The target is the cyclin-dependent kinases regulatory subunit.

Target sequence: MPSQQIQYSEKYYDDTYEYRHVILPPDIAKLLPKNRLLSEAEWRGLGVQQSRGWVHYAIHRPEPNILLFRRPKQTDTQQTQNNIVSKQQQSQEQRPVDVLP

Starting nanobody (VHH), numbered sequentially along the chain: QVQLQESGGGLVQAGGSLRLSCAASGTILKDYKVGWYRQAPGKERELVAGILPLGVRGYADSVKSRFTISRDNAKNTVYLQMNSLKPEDTAVYYCAAQRLSDLNYRYWGQGTQVTVSS

The predicted pose of the binder on its target:
Amino acid sequence: MPSQQIQYSEKYYDDTYEYRHVILPPDIAKLLPKNRLLSEAEWRGLGVQQSRGWVHYAIHRPEPNILLFRRPKQTDTQQTQNNIVSKQQQSQEQRPVDVLP
Amino acid sequence: QVQLQESGGGLVQAGGSLRLSCAASGTILKDYKVGWYRQAPGKERELVAGILPLGVRGYADSVKSRFTISRDNAKNTVYLQMNSLKPEDTAVYYCAAQRLSDLNYRYWGQGTQVTVSS
């Protein structure tokens, strides 16, 4: 039975960025604009729920239903502030599992 | 059908190096998330290194700076270069692959033994 929910990958990291990708179900993926990155308002309008600072940074052409996100890695102080502001939006985020791709 | 085949394991002295290879058939690995896992006897399988389609690479803290994951798209092969090997690196090493649409790895190799002697 195919999933009808938006699914969120574990987070993964390089030296500069924190990353995750989002898997859109088919009914939502149909609404994606062709070959264009989404603004925060646009991907939130599709139902993606995640904390602030995430940027849709690239298109994964073999699987167009995938939204690729990254944000700069944060200091402990910035992380605490972002977590407080974004608590209600984080209900859909995966548990923190340390992320290797 | 996607198939993964690991090679390059063996016995090596502490401080030595090995390069593991994960060759694929039936698909193009550049479009996949590929990970190297290892499992020592009596322990859970752990992710050691991974590489994403756009080239983002990540490592477990225990191997950071000593191991390097890379991909050769012309050979459809992912490598794990393991330097400064320690006895605690002894394990069976597995290559795994998934599309980003999958939440879990779907394809696994058979594993290759790495044994590091003191």

No experimental data stand behind the structures or binding outcomes described here; both are predictions.

## Mutant 1: V56W and L100D

V56W in CDR2 with L100D in CDR3 is predicted to be strongly unfavorable for binding relative to the reference, the best design so far, which here is the starting nanobody. In the reference, binder Val56 rests against target Tyr19. Binder Leu100 nestles among target His21, His60 and Ile66, and its backbone hydrogen-bonds to His21 and Glu63. The mutant cannot be placed reliably on the target. Aspartate would replace a hydrophobic side chain with a negative charge near Glu63, a plausible penalty, although the bulky tryptophan may also contribute.

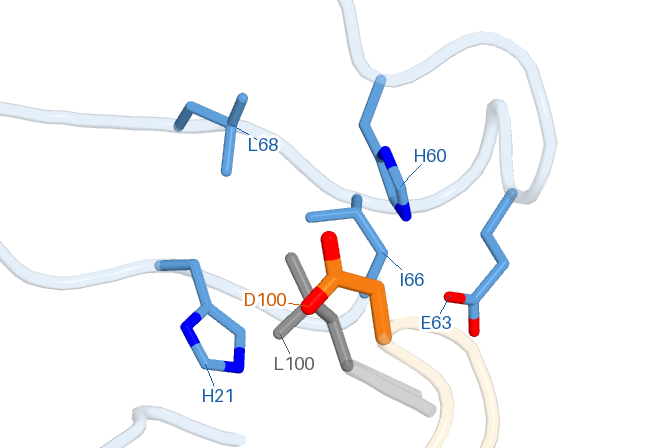
L100D laid onto the reference pose, with the old side chain in gray, the new one in orange, and target His21, His60, Glu63, Ile66 and Leu68 in blue. In every panel, a dashed line is a polar contact in that particular model; a bond that most other predictions lack is treated as absent in the text.

## Mutant 2: Y59F and L100G

The computed outcome of Y59F with L100G is a greatly destabilized complex. Binder Tyr59, in CDR2, has no persistent contact with the target, and phenylalanine removes only its hydroxyl. Glycine deletes the whole Leu100 side chain and makes the backbone more flexible, so it is the likelier reason that no dependable binding mode emerges.

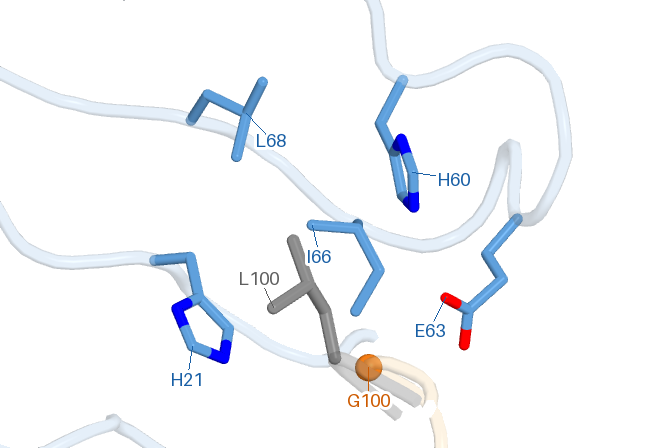
L100G laid onto the reference pose, near target His21, His60, Glu63 and Ile66.

## Mutant 3: Y59F and L100S

When Y59F and L100S are introduced, the modelled complex is much weaker, and the binder's placement is again uncertain. Serine is neither charged nor as flexible as glycine, which suggests that the shared problem is the loss of leucine's nonpolar bulk against target His21, His60 and Ile66.

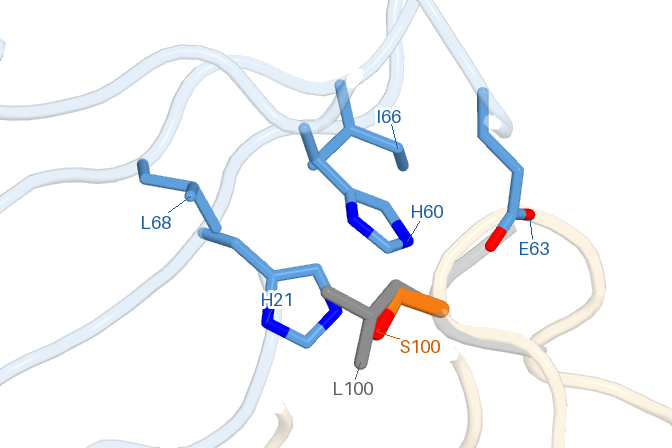
L100S laid onto the reference pose, near target His21, His60, Glu63 and Ile66.

## Mutant 4: Y59W and L100S

In this binder, Y59W with L100S sharply lowers predicted affinity. A larger ring at binder position 59 does not restore a reliable pose. The similar results with phenylalanine and tryptophan point toward the shared L100S, although it is not tested alone.

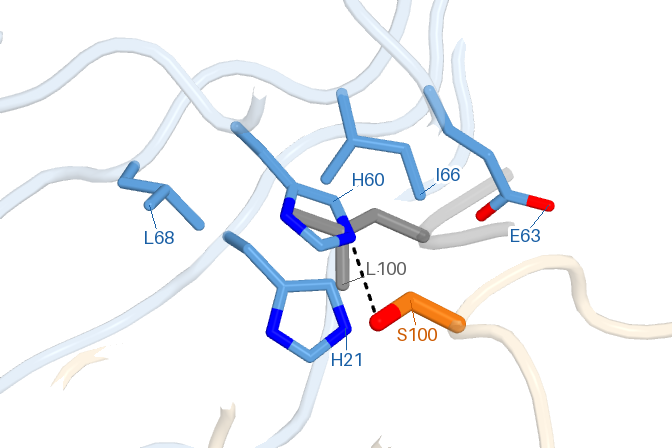
L100S with target His21, His60, Glu63, Ile66 and Leu68.

## Mutant 5: G35A and L52G

G35A in CDR1 with L52G in CDR2 has essentially no effect on predicted binding, and the starting design remains the reference. Binder position 35 has no lasting target contact in either form. Binder Leu52 lies against target Tyr12, whereas glycine only grazes the target's C-terminal Pro101. As the pose shifts, binder Leu54 meets target Tyr57 and binder Leu103 leaves target Ile23. Either Leu52 contributes little or the new packing offsets its loss.

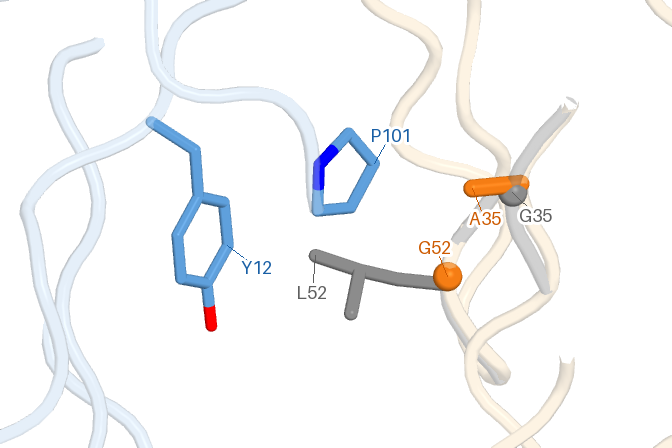
L52G and G35A with target Tyr12 and Pro101.

## Mutant 6: I51E and S101T

The predicted outcome of I51E in CDR2 with S101T in CDR3 is severe destabilization of the complex. In the reference, binder Ser101 hydrogen-bonds to target Glu63 through both backbone and side chain, while binder Ile51 makes no consistent contact. The mutant has no trustworthy pose to inspect. Threonine keeps a hydroxyl, whereas glutamate puts a charge at a position that usually faces the nanobody core and could disturb CDR2, but this pair does not separate the two effects.

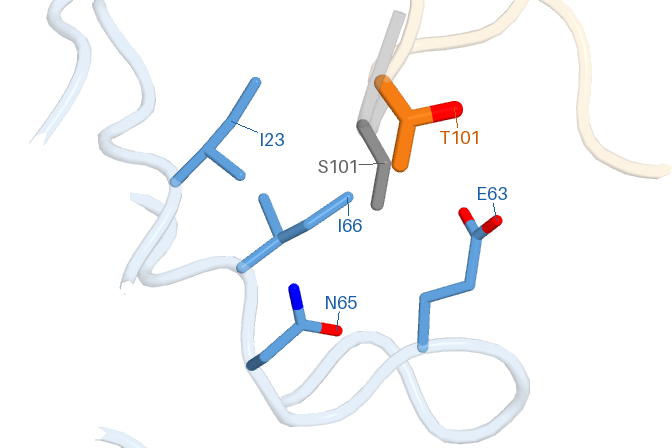
S101T with target Ile23, Glu63, Asn65 and Ile66.

## Mutant 7: K30S and L52Y

When K30S in CDR1 and L52Y in CDR2 are introduced, the complex is predicted to be much tighter, and this mutant becomes the reference. Binder Tyr52 keeps the packing against target Tyr12 and adds a hydrogen bond to target Glu10. In the shifted pose, binder Lys33 forms a salt bridge with Glu10 and binder Val56 reaches Tyr12, while binder Leu103 loses target Ile23.

Tyrosine plausibly suits this site because it offers a broad ring to an aromatic neighbor and a hydroxyl to an acidic one. Binder position 30 has no stable contact before or after, but a contribution from K30S cannot be excluded.

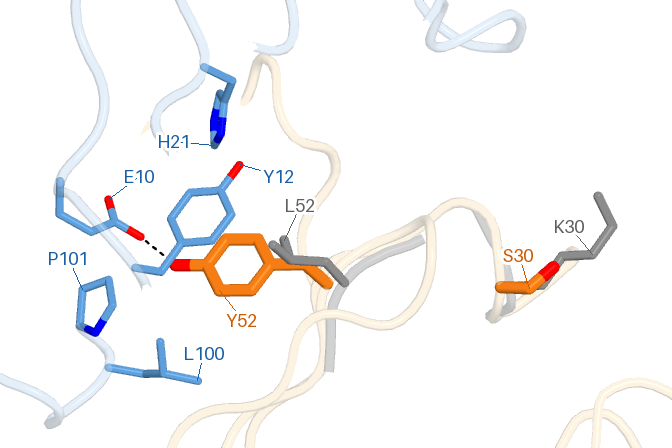
L52Y and K30S with target Glu10, Tyr12, His21, Leu100 and Pro101.

## Mutant 8: Y52G and V56P

Together, Y52G and V56P greatly reduce the binder's expected affinity. Glycine gives up the contacts with target Glu10 and Tyr12, while proline still lies against target Tyr12 and Tyr19. The pose moves and brings binder Leu54 onto target Leu68, but binder Lys33 loses its salt bridge and binder Ser101 loses a hydrogen bond that it makes to target Asn65 in the reference. Removal of the ring is a likely cost, and proline may also constrain CDR2 unfavorably.

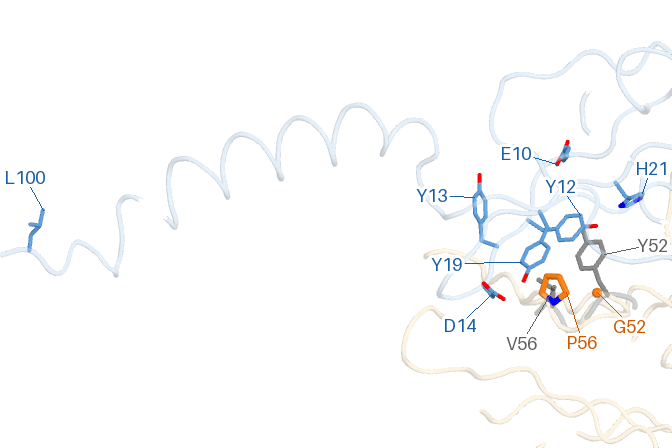
V56P and Y52G with target Glu10, Tyr12, Tyr19 and their neighbors.

## Mutant 9: L54F and G58N

L54F with G58N, both in CDR2, has no appreciable effect on computed binding, and the reference is retained. Binder Leu54 touches target Tyr57, whereas phenylalanine spreads across target Ala58, Ile59, His60 and Leu68. Binder Asn58, like the glycine it replaces, finds no regular partner. The accompanying shift breaks the hydrogen bond from binder Tyr52 to target Glu10. The broader packing may balance that loss, or neither change may matter much.

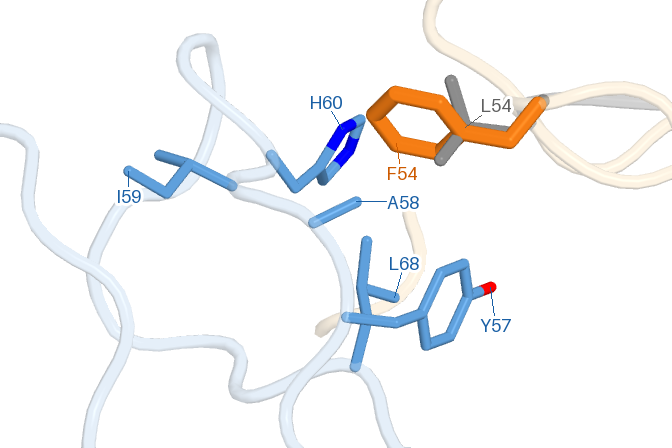
L54F with target Tyr57, Ala58, Ile59, His60 and Leu68.

## Mutant 10: G58K and S101T

The modelled outcome of G58K with S101T is a complex of about unchanged stability, so neither mutation is kept. The pose shifts and binder Lys58 gains a salt bridge with target Glu10, perhaps worth little once the cost of shedding water is paid. Binder Thr101 preserves serine's hydrogen bonds to target Glu63 and Asn65. Its apparent tolerance here makes I51E the more probable cause of the decline in mutant 6, although the backgrounds differ.

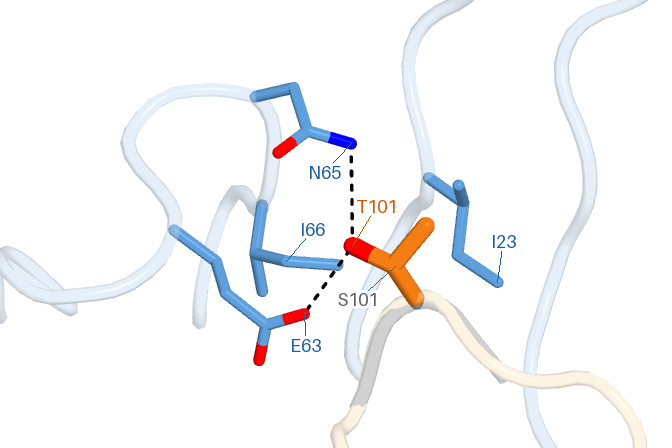
S101T beside target Ile23, Glu63, Asn65 and Ile66.

## Mutant 11: R57K and S101D

When R57K and S101D are introduced, the predicted complex is far weaker. The conservative exchange at binder position 57, in CDR2, keeps a glancing contact with target Tyr13 and adds one with Asp14. Binder Asp101 sits against target Glu63 and Ile66, replacing a hydrogen-bond donor with a carboxylate close to another carboxylate. Repulsion is the likeliest explanation.

In the displaced pose, binder Leu100 loses its backbone bond to Glu63 and its contact with Ile66, and binder Tyr52 loses its bond to target Glu10. A new salt bridge from binder Arg99 to Glu63 and the return of binder Leu103 to target Ile23 do not compensate.

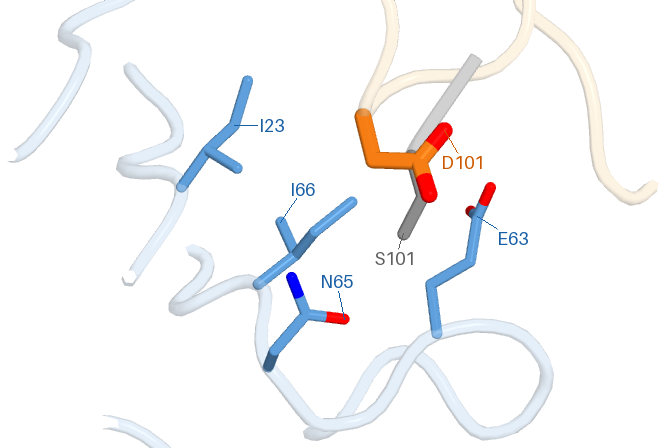
S101D with target Ile23, Glu63, Asn65 and Ile66.

## Mutant 12: Y52M and V56F

In this binder, Y52M with V56F markedly lowers computed affinity. Methionine still touches target Tyr12 but lacks tyrosine's hydrogen bond to target Glu10, and phenylalanine contacts target Tyr12 and Tyr19 as valine does. The pose shifts and binder Lys33 loses its salt bridge with Glu10. Keeping the same packing partners is evidently insufficient. The cost may come from losing the tyrosine, from excess bulk at position 56, or from both.

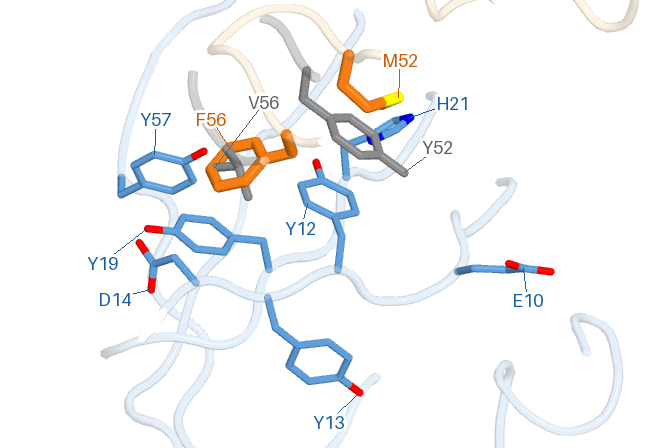
V56F and Y52M with target Glu10, Tyr12, Tyr19 and surrounding residues.

## Mutant 13: Y52K and L100M

Y52K with L100M is unfavorable for predicted binding. Binder Met100 reproduces leucine's contacts with target His21, His60 and Ile66 and the backbone bond to Glu63, consistent with a site that needs a sizeable nonpolar side chain. Binder Lys52 lies along target Tyr12 but does not pair with Glu10, despite their opposite charges. The links from binder Lys33 to target Glu10 and binder Ser101 to target Asn65 disappear, while binder Leu54 and Ser101 gain packing against target Leu68 and Ile23, respectively. The contacts implicate Y52K more than L100M, without showing that methionine is free of cost.

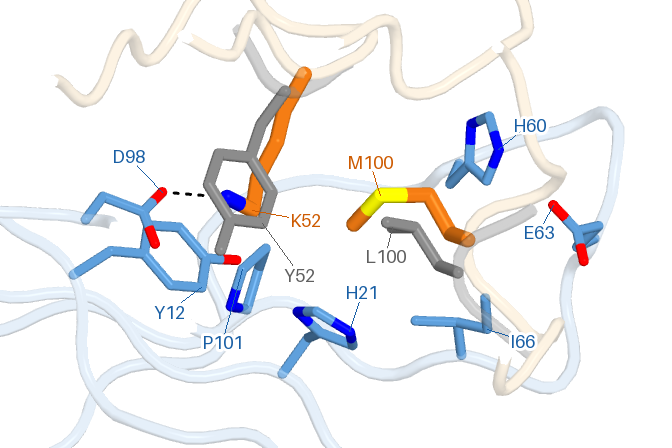
L100M and Y52K with target Tyr12, His21, His60, Glu63 and Ile66.

## Mutant 14: L100S and Y105F

The expected outcome of L100S with Y105F, both in CDR3, is a strongly destabilized complex. Binder Tyr105 only brushes target Pro101, so removing its hydroxyl seems a minor change. Serine at binder position 100 again coincides with the absence of a credible pose, suggesting that the CDR2 contacts of this reference cannot make up for the missing leucine.

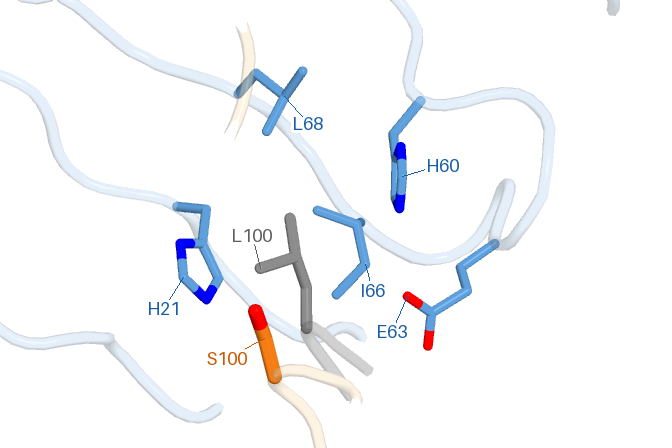
L100S laid onto the reference pose, among target His21, His60, Glu63 and Ile66.

## Mutant 15: D31I and Y105V

When D31I and Y105V are introduced, the complex is predicted to be about as tight as before, and the reference stands. Although the pose shifts, binder Ile31 in CDR1 leans on target Pro62 just as aspartate does, so this contact appears not to depend on charge. Valine at binder position 105 gives up the marginal contact with target Pro101 at no evident cost.

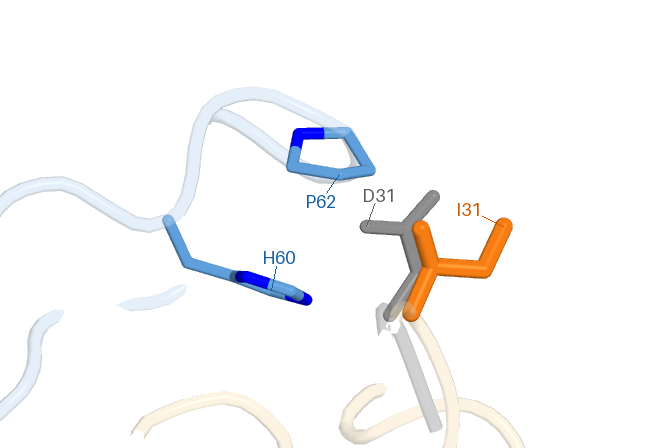
D31I with target His60 and Pro62.

## Mutant 16: P53Y and Y59D

Together, P53Y and Y59D in CDR2 steeply lower modelled affinity. Binder Pro53 sits against target His60, but the larger tyrosine finds no lasting contact. The pose moves and binder Ser101 loses its hydrogen bond to target Asn65. Proline may provide both a compact fit and a defined loop shape. Binder position 59 remains without a steady partner, although aspartate there could act through the nanobody's own structure.

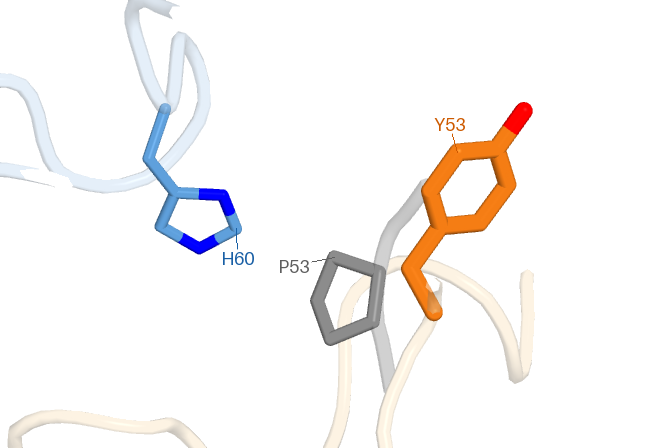
P53Y with target His60.

## Mutant 17: V56I and Y105F

V56I with Y105F is predicted to be favorable for binding, and both mutations pass into the new reference. Binder Ile56 keeps valine's contacts with target Tyr12 and Tyr19 and its branched shape, while the extra carbon may fill the space beside these rings better. Binder Phe105 skims target Gln88, where tyrosine skimmed Pro101. Because the binder adopts a different pose, the gain cannot be assigned to either side chain alone.

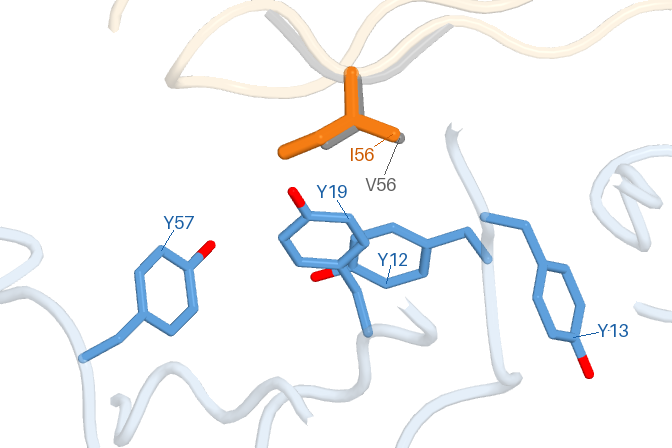
V56I with the previous binder laid onto the new pose, near target Tyr12, Tyr13, Tyr19 and Tyr57.

## Mutant 18: G58T and D102Q

The computed outcome of G58T in CDR2 with D102Q in CDR3 is a more stable complex, and both mutations are carried forward. Binder Gly58 lightly touches Asn82 and Ile84 in the target's tail, whereas threonine makes similarly faint contact with target Tyr12 and Tyr13. Binder position 102 has no persistent contact in either form.

With the shift in pose, binder Leu103 settles against target Ser9 and Ile23. Binder Leu47 leaves target Val85, and binder Lys33 and Tyr52 both lose their polar links to target Glu10, which therefore appear dispensable. The mutated residues' own contacts do not explain the gain, which may arise indirectly through the packing of Leu103.

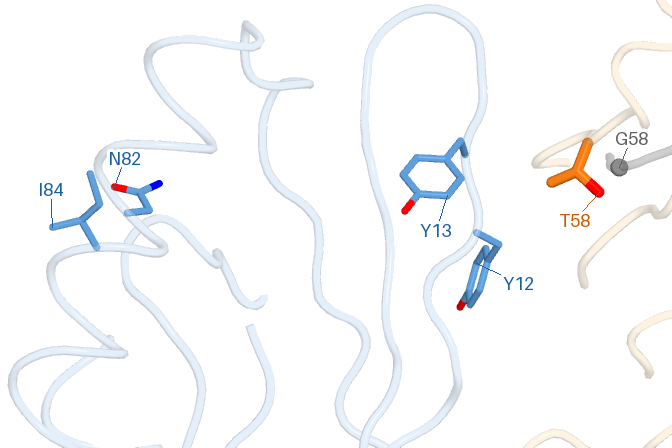
G58T with target Tyr12, Tyr13, Asn82 and Ile84.

## Final design and target preferences

Mutant 18 is the best design overall, carrying K30S, L52Y, V56I, G58T, D102Q and Y105F. Its interface is modelled with confidence, and its predicted binding is far better than that of the starting nanobody.

Final sequence: QVQLQESGGGLVQAGGSLRLSCAASGTILSDYKVGWYRQAPGKERELVAGIYPLGIRTYADSVKSRFTISRDNAKNTVYLQMNSLKPEDTAVYYCAAQRLSQLNFRYWGQGTQVTVSS

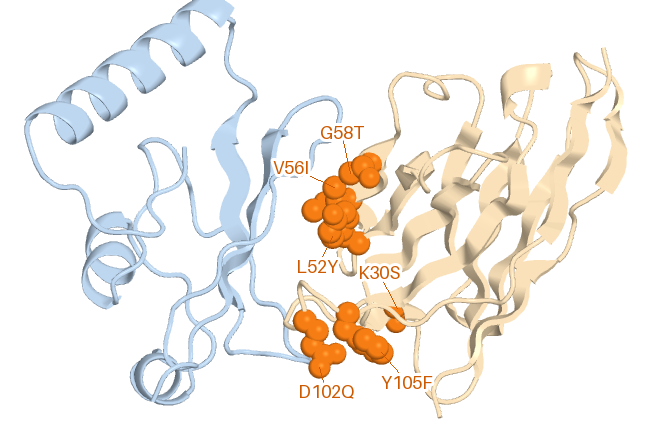
The whole final complex, with the target in pale blue, the binder in pale orange and side chains that differ from the start as orange spheres.

In CDR3, the predictions favor a sizeable hydrophobic residue at binder position 100, where leucine fits against target His21, His60 and Ile66 and its backbone bonds to His21 and Glu63. Beside it, they favor a small hydroxyl-bearing residue at position 101, serine or threonine, to hydrogen-bond with Glu63. Binder Arg99 lies against the same glutamate, and binder Leu103 extends the packing to target Ser9 and Ile23.

In CDR2, they favor tyrosine at position 52 against target Tyr12, proline at 53 against target His60, and a branched aliphatic residue at 56, isoleucine in the best design, against target Tyr12 and Tyr19. Binder position 54 accepts leucine or phenylalanine near target Leu68, and position 31 in CDR1 accepts aspartate or isoleucine against target Pro62. Polar links to target Glu10 appear optional.

Because the mutations come in pairs, these preferences remain inferences. The predictions argue most consistently against small or acidic residues at binder position 100. They also disfavor an acid at 101 beside target Glu63, replacement of binder Tyr52 or Pro53, and probably a charge at binder position 51.